User: The target is a NIPSNAP domain-containing protein: MLHQLRIYEIFERNKAAFHARFRDHAARIMARHGFKIVAMWETRSATRTEFAYILAWPDAETKAARWASFMADPEWTEIKRVTAIEHGDLVGAIEDRLMVLTDYSPRL

The starting antibody Fv is: VH: QVQLQQWGAGLLKPSETLSLTCAVYGGSSKNVYLSWIRQPPGKGLEWIGEINQDGAANYNPSLKSRVTMSVDTSKNQFSLKVSSVTAADTAVYFCARENIMSFDDHVWGKGTTVTVSS VL: QSVLTQPPSASGTPGQRVSISCSGSSSNIGKGVVWWYQQLPGTAPKLLIFGKNKRPSGVPDRFSGSKSGTSASLAISGLRSEDEADYYCAAFDKSILAYVFGTGTKVTVL

Modelled complex:
């Protein structure tokens, strides 16, 4: 069991559009491709607003295959195109960390 | 500022494979989608498919069994193959490039006329 | 095979307003954005309108688009002789996961 932490830079000027896209489209399309979302957060650092989420994967091979199928999804491609037309960039920098749960951690 | 140059064989016999190439000059490689569209003589436009820089492609279902697109990122080129051509494949073939973050960079090539003899 | 339906032709005199309809369905125009292309004789298509009536740089504001339900319209105000061309709408069709073009409209300036 692996966990993947994703941290997106998002922008105050259009974060409502980001949340709508993730809530109404990205989450269900991710589910269609076998993603398991553990949790999702919004936070602010000293320099930016962020959206953070954790994915659970059985192994690294499954993670790579499912990410590839999600990124190639024609519906997701079109939704990104439409939101770029309407709102501009919704996501800036992306941080990505593969993690192993410690044995003393609460279960996720 | 972005320009496309396209080429390939213009005269084919039935059952041959159509092969076209499009080179991209200028512009960013990020957030780019590359497509092929065709126009039979005196008729309208038909979308063939699109491909991204990672090689992920989406094809028109009516053509999917005969169509392959590919990308060569080292040459900044993308290609179309259509197998088992017939006279119905006679058309002007256009390549097009879209930057998903800036639609001012939505450009088309000048077209390649392909004739499939009877 | 999905297609967006347009009138085959439209005409006007210089200075008039011409409108071109594009009729689709809930799986394409009803759910997405509409693209409009101009194809001058002997040339490749050029993007005129996308999204919420947006125009690429260099497209004059006398070209405008609108959408209601499963239909869209391109309007050309102040018609000029250089507007004589074929016009195509396009949209993504969610049911087939592909782009579809309209049947095309030839605009003639009288």
């Amino acid at each position: 069991m692996l966990h993947q932490l994703r941290i997106y830079e998002i922008f105050e000027r259009n974060k409502a559009a980001f949340h709508a896209r993730f809530r109404d489209h990205a989450a269900r399309i991710m589910a269609r491709h076998g993603f398991k979302i553990v949790a999702m957060w919004e936070t602010r650092s000293a320099t930016r607003t962020e959206f953070a989420y954790i994915l659970a994967w059985p192994d690294a091979e499954t993670k790579a295959a499912r990410w590839a199928s999600f990124m190639a999804d024609p519906e997701w491609t079109e939704i990104k195109r439409v939101t770029a037309i309407e709102h501009g960039d919704l996501v800036g920098a992306i941080e990505d960390r593969l993690m192993v749960l410690t044995d003393y951690s609460p279960r996720l | 500022q972005v320009q496309l140059q396209q080429w390939g064989a213009g005269l084919l016999k039935p059952s041959e494979t159509l092969s076209l190439t499009c080179a991209v000059y200028g512009g960013s490689s990020k957030n780019v989608y590359l497509s092929w569209i065709r126009q039979p003589p005196g008729k309208g436009l038909e979308w063939i498919g699109e491909i991204n820089q990672d090689g992920a492609a989406n094809y028109n279902p009516s053509l999917k069994s005969r169509v392959t697109m590919s990308v060569d990122t080292s040459k900044n080129q993308f290609s179309l193959k259509v197998s088992s051509v017939t006279a119905a494949d006679t058309a002007v073939y256009f390549c097009a490039r879209e930057n998903i973050m800036s639609f001012d960079d939505h450009v088309w090539g000048k077209g390649t006329t392909v004739t499939v003899s009877s | 095979q999905s297609v967006l339906t347009q009138p085959p032709s439209a005409s006007g005199t210089p200075g008039q307003r011409v409108s071109i309809s594009c009729s689709g369905s809930s799986s394409n125009i009803g759910k997405g954005v509409v693209w409009w292309y101009q194809q001058l004789p002997g040339t490749a298509p050029k993007l005129l309108i996308f999204g919420k009536n947006k125009r690429p740089s260099g497209v004059p504001d006398r070209f405008s688009g609108s959408k209601s339900g499963t239909s869209a319209s391109l309007a050309i105000s102040g018609l000029r002789s250089e507007d004589e061309a074929d016009y195509y709408c396009a949209a993504f069709d969610k049911s087939i996961l592909a782009y579809v073009f309209g049947t095309g409209t030839k605009v003639t300036v009288l």

Where do they meet?

Expert: The site is a mostly helical stretch of the target from M71 to E86, plus the loop after it. Heavy E50 and E98 form salt bridges with target R81, and light Y99 hydrogen-bonds to target E78 and R81. Largely hydrophobic side chains cover target P74 and I85. Numbering is sequential along each chain. All structures and outcomes here are computed predictions, unverified by measurement.

User: Say whether light F92L raises predicted binding.

Expert: It doesn't; it lowers it sharply. In CDR-L3, light F92 rests against target P74 and E78, whereas the leucine variant has no reliable placement on the target. A smaller, branched hydrophobe may be a poor substitute for the flat ring.

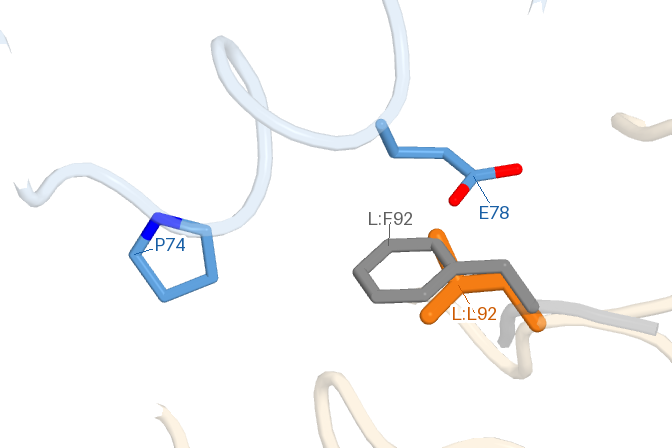
Light F92L overlaid on the earlier pose near target P74 and E78, with the old side chain gray, the new one orange and target residues blue. Only one of the repeated predictions is pictured each time, with dashes for its possible hydrogen bonds; only those that persist from model to model count as bonds in the text.

User: True or false: the variant with light F50R and L97V is predicted to bind less tightly than the running best.

Expert: True, much less tightly. Framework residue light F50 covers target I85, and light L97 in CDR-L3 touches target P74. After both mutations, the binding arrangement is uncertain. Putting a charge beside isoleucine or shortening the contact with proline could each be responsible.

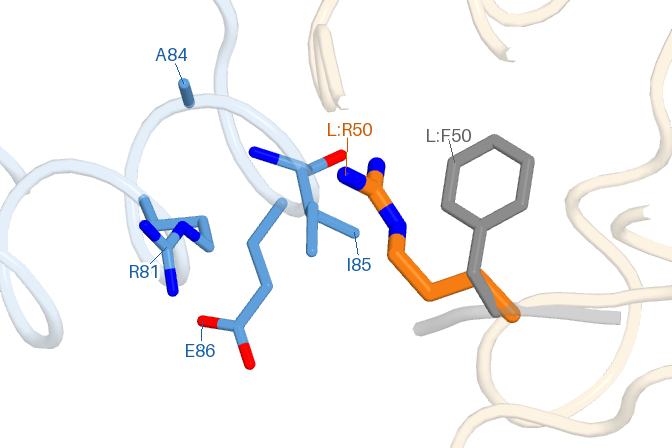
Light F50R overlaid on the earlier pose, with target R81, A84, I85 and E86.

User: Is light G51E neutral for binding?

Expert: No, it's predicted to be highly detrimental. This CDR-L2 glycine only grazes target I85, and glutamate leaves no dependable pose. The added side chain may crowd the helix or bring negative charge too near target E86.

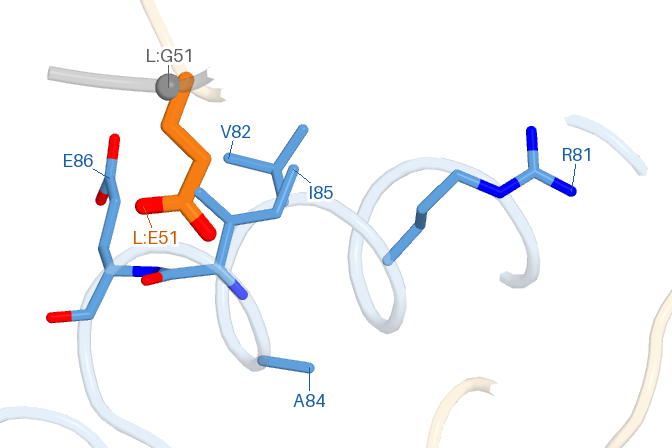
Light G51E overlaid on the earlier pose, with target R81, V82, I85 and E86.

User: Where does heavy N58G with light L97F stand relative to the running best?

Expert: Far behind in predicted binding. Heavy N58 in CDR-H2 and light L97 both lie against target P74, and the variant cannot be placed with confidence. Glycine removes a side chain while phenylalanine adds bulk, so either might spoil the fit around the proline.

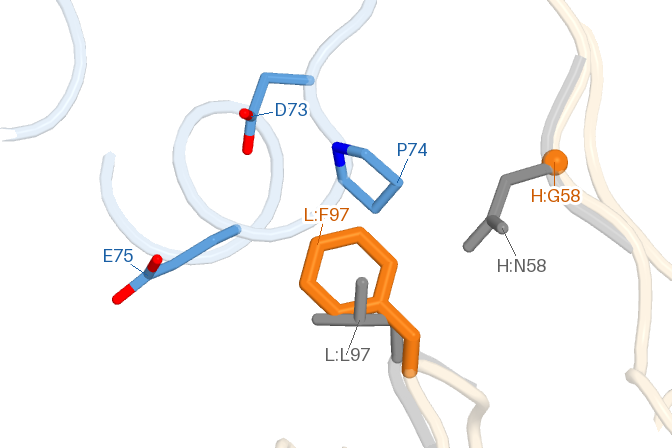
Light L97F and heavy N58G overlaid on the earlier pose, with target D73, P74 and E75.

User: Say whether light Y99W raises predicted binding.

Expert: It doesn't; it lowers it. The CDR-L3 tyrosine touches and hydrogen-bonds to both target E78 and R81. Tryptophan keeps only the packing against R81, perhaps because its larger ring fits this spot poorly.

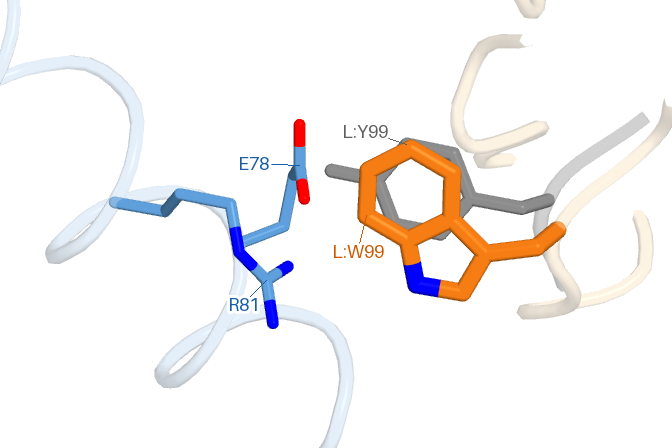
Light Y99W beside target E78 and R81.

User: True or false: heavy A56K with light Y99F weakens predicted binding.

Expert: True, and greatly. Heavy A56 in CDR-H2 sits against target A72, where lysine may be too long, and phenylalanine lacks the hydroxyl that light Y99 offers target E78 and R81. No clear pose emerges, and neither mutation can be blamed alone.

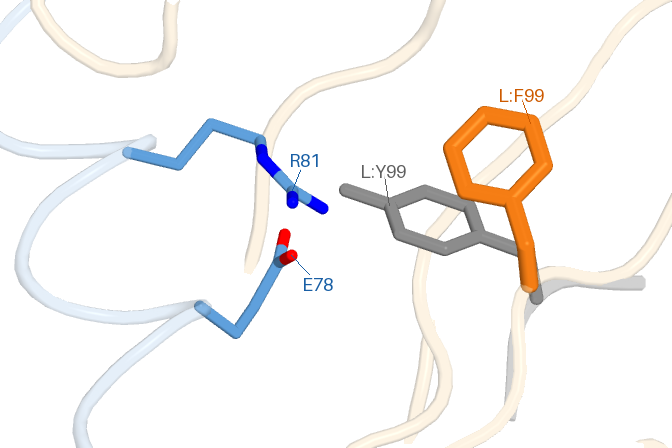
Light Y99F overlaid on the earlier pose, with target E78 and R81.

User: Is heavy I100Q with heavy F103Q a neutral change?

Expert: Yes, predicted binding is about the same. In CDR-H3, heavy I100 leans on target R81, and heavy F103 on target I85. Glutamine at 100 just brushes target T77, R81 and A84, while the one at 103 makes no lasting contact. The original contacts seem dispensable, but the starting design remains the running best.

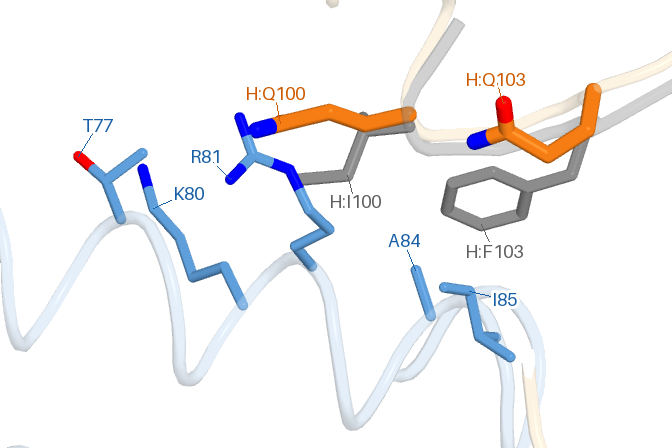
Heavy I100Q and F103Q with target T77, K80, R81, A84 and I85.

User: Where does heavy I100L with light F92L stand against the running best?

Expert: Far behind in modelled binding. The original residues touch target R81, P74 and E78, while the variant has no trustworthy pose. Light F92L is already very damaging alone, so this says little about heavy I100L.

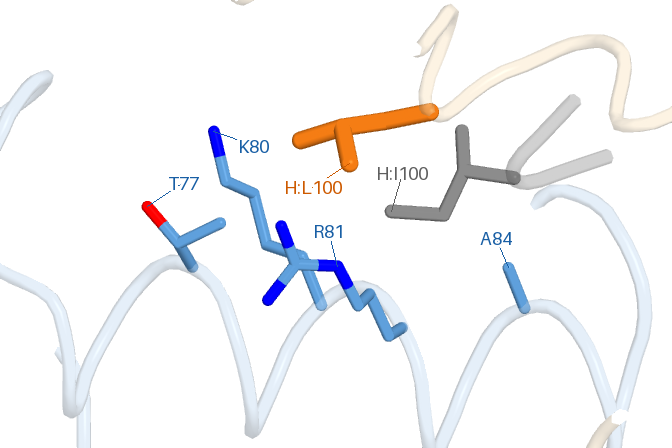
Heavy I100L with target T77, K80, R81 and A84.

User: Say whether light F92H raises binding.

Expert: It doesn't; predicted binding falls steeply. The phenylalanine's packing against target P74 and E78 gives way to an uncertain placement. Histidine is also flat but is smaller and more polar, which suggests that a ring alone is insufficient.

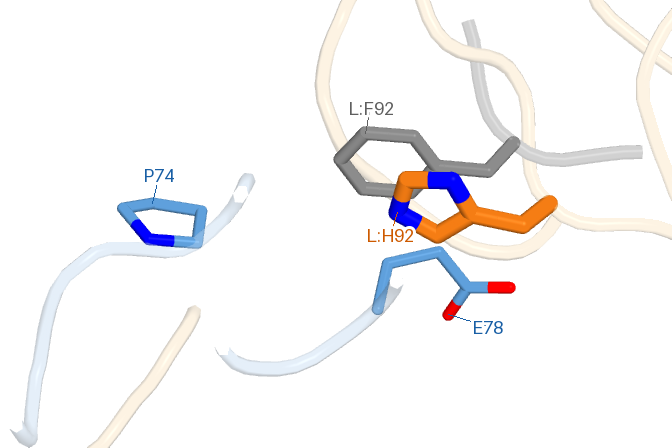
Light F92H beside target P74 and E78.

User: True or false: the variant with light K54W and F92H is expected to bind less tightly than the running best.

Expert: True, by a wide margin. Light K54 in CDR-L2 hydrogen-bonds to the backbone of target I85, and the variant has no reliable pose to show what replaces that bond. Light F92H could account for the drop, leaving the tryptophan's effect unknown.

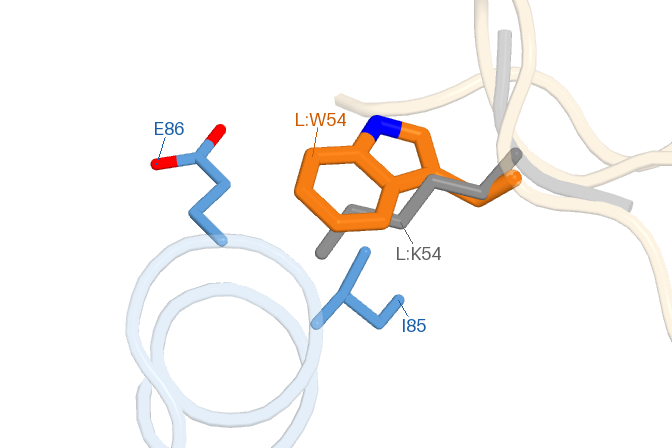
Light K54W overlaid on the earlier pose, with target I85 and E86.

User: Is heavy M101L neutral for binding?

Expert: No, it's predicted to be beneficial. The CDR-H3 methionine touches target D89, whereas leucine reaches both G88 and D89 in that loop. Neighboring heavy I100 also gains contact with target A84. The branched, less flexible side chain may sit better where the helix ends. This variant becomes the running best.

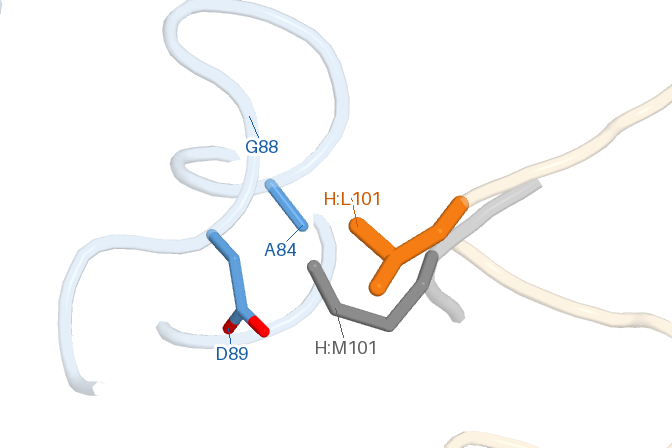
Heavy M101L with target A84, G88 and D89.

User: Where does heavy D54E stand relative to the running best?

Expert: Level with it in predicted binding. Neither acid holds a steady target contact from this CDR-H2 position in this comparison. Light V33 loses its contact with target I85 at no evident cost. The mutation is not kept.

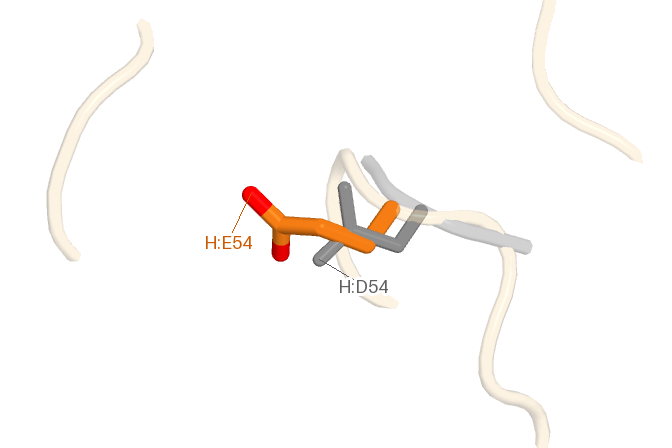
Heavy D54E, with no target residue close enough to draw.

User: Say whether heavy I100V with light K94F raises predicted binding.

Expert: It does. Valine retains the isoleucine's contacts with target R81 and A84. Light K94 in CDR-L3 forms a salt bridge with target E75 but lies near the like charge of target R28. Phenylalanine gives up the bridge and rests against both E75 and E78, while light W35 loses contact with target R81. Less repulsion and broader packing may explain the gain, though neither mutation is tested alone. Both carry forward.

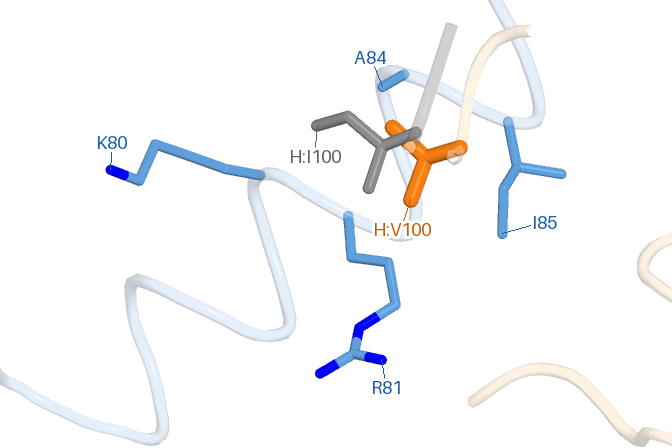
Heavy I100V with target K80, R81, A84 and I85.

User: True or false: the light F92N variant is predicted to bind less tightly than the running best.

Expert: True, far less tightly. Asparagine still touches target E78 and even adds a hydrogen bond to it. However, light Y99 loses its own bond to E78 and its packing against target E78 and R81. The phenyl ring may support this whole patch in a way that a small polar group cannot.

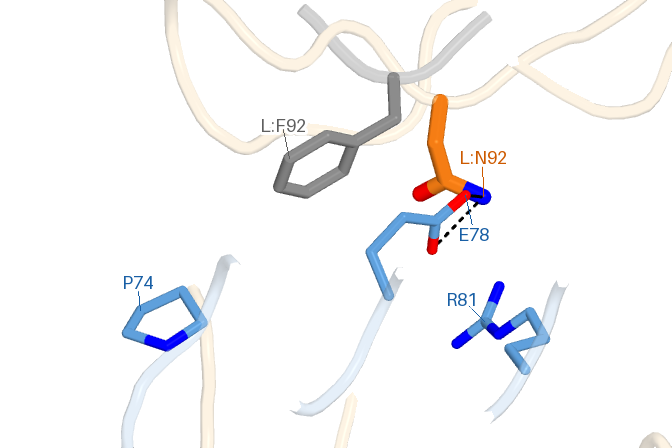
Light F92N with target P74, E78 and R81.

User: Is light Y99L a neutral change?

Expert: Yes, roughly neutral in the prediction. Leucine loses the tyrosine's contacts with target E78 and R81. Meanwhile, heavy N52 in CDR-H2 settles against target T77 and hydrogen-bonds to it and to the backbone of target M71, which may compensate. The running best keeps tyrosine.

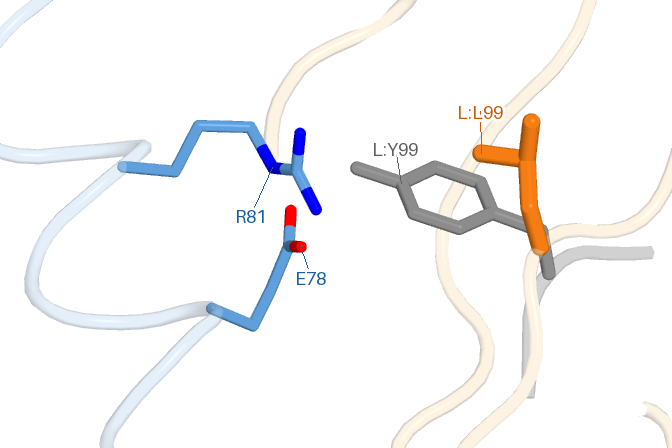
Light Y99L with target E78 and R81.

User: Where does heavy A57P stand against the running best?

Expert: Ahead in predicted binding. Neither alanine nor proline makes a steady target contact here, but heavy N52 gains packing against target T77 and hydrogen bonds to T77 and the M71 backbone. Proline restricts the backbone and may hold CDR-H2 in a helpful shape. That is an inference, since the same contacts appear with light Y99L without a net gain. The mutation is kept.

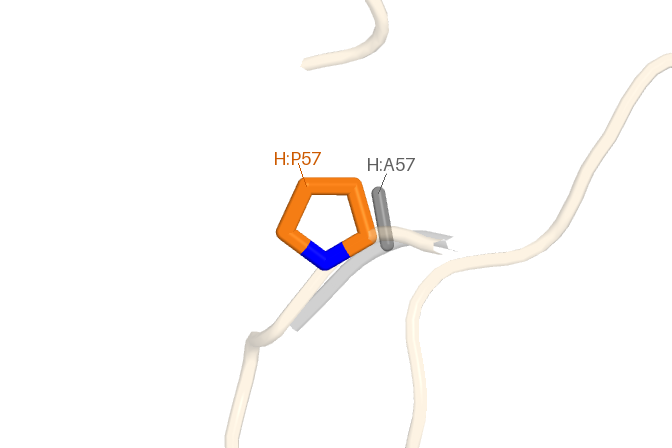
Heavy A57P, with no target residue near enough to draw.

User: Which design is best overall?

Expert: The one combining heavy A57P, I100V and M101L with light K94F, which is predicted to bind far better than the start and has a confidently modelled interface.

Its sequence is: VH: QVQLQQWGAGLLKPSETLSLTCAVYGGSSKNVYLSWIRQPPGKGLEWIGEINQDGAPNYNPSLKSRVTMSVDTSKNQFSLKVSSVTAADTAVYFCARENVLSFDDHVWGKGTTVTVSS VL: QSVLTQPPSASGTPGQRVSISCSGSSSNIGKGVVWWYQQLPGTAPKLLIFGKNKRPSGVPDRFSGSKSGTSASLAISGLRSEDEADYYCAAFDFSILAYVFGTGTKVTVL

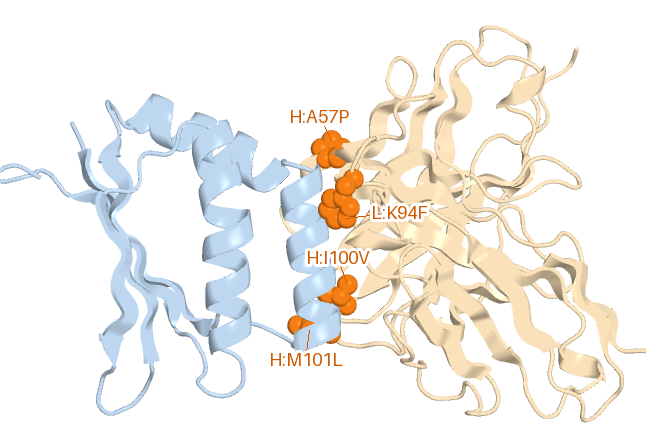
The final complex, with the target pale blue, the binder pale orange and side chains that differ from the start as orange spheres.

User: What does this target want from a binder?

Expert: The predictions favor hydrophobic cover on both sides of a charged center. Target R81 pairs with the acids heavy E50 and E98, and heavy Y33 lies alongside, though none of these is varied. On one side, light F92, F94 and L97 cover target P74, E75 and E78. Phenylalanine at light 92 is the clearest preference, as leucine, histidine and asparagine all fare far worse. On the other side, light V33, W35 and F50 surround target I85, and light K54 bonds to its backbone.

In the heavy chain, the predictions favor leucine at 101 against the helix end, accept valine at 100, and favor proline at 57, with N52 bonding to target M71 and T77. Heavy D54 also pairs with target K80 in the final model, while the ring at heavy 103 appears dispensable.

They disfavor glutamate at light 51 and tryptophan at light 99, although leucine is tolerated at 99 in a later design. They also argue against the pairs light F50R with L97V, heavy N58G with light L97F, and heavy A56K with light Y99F, without showing which member does the harm.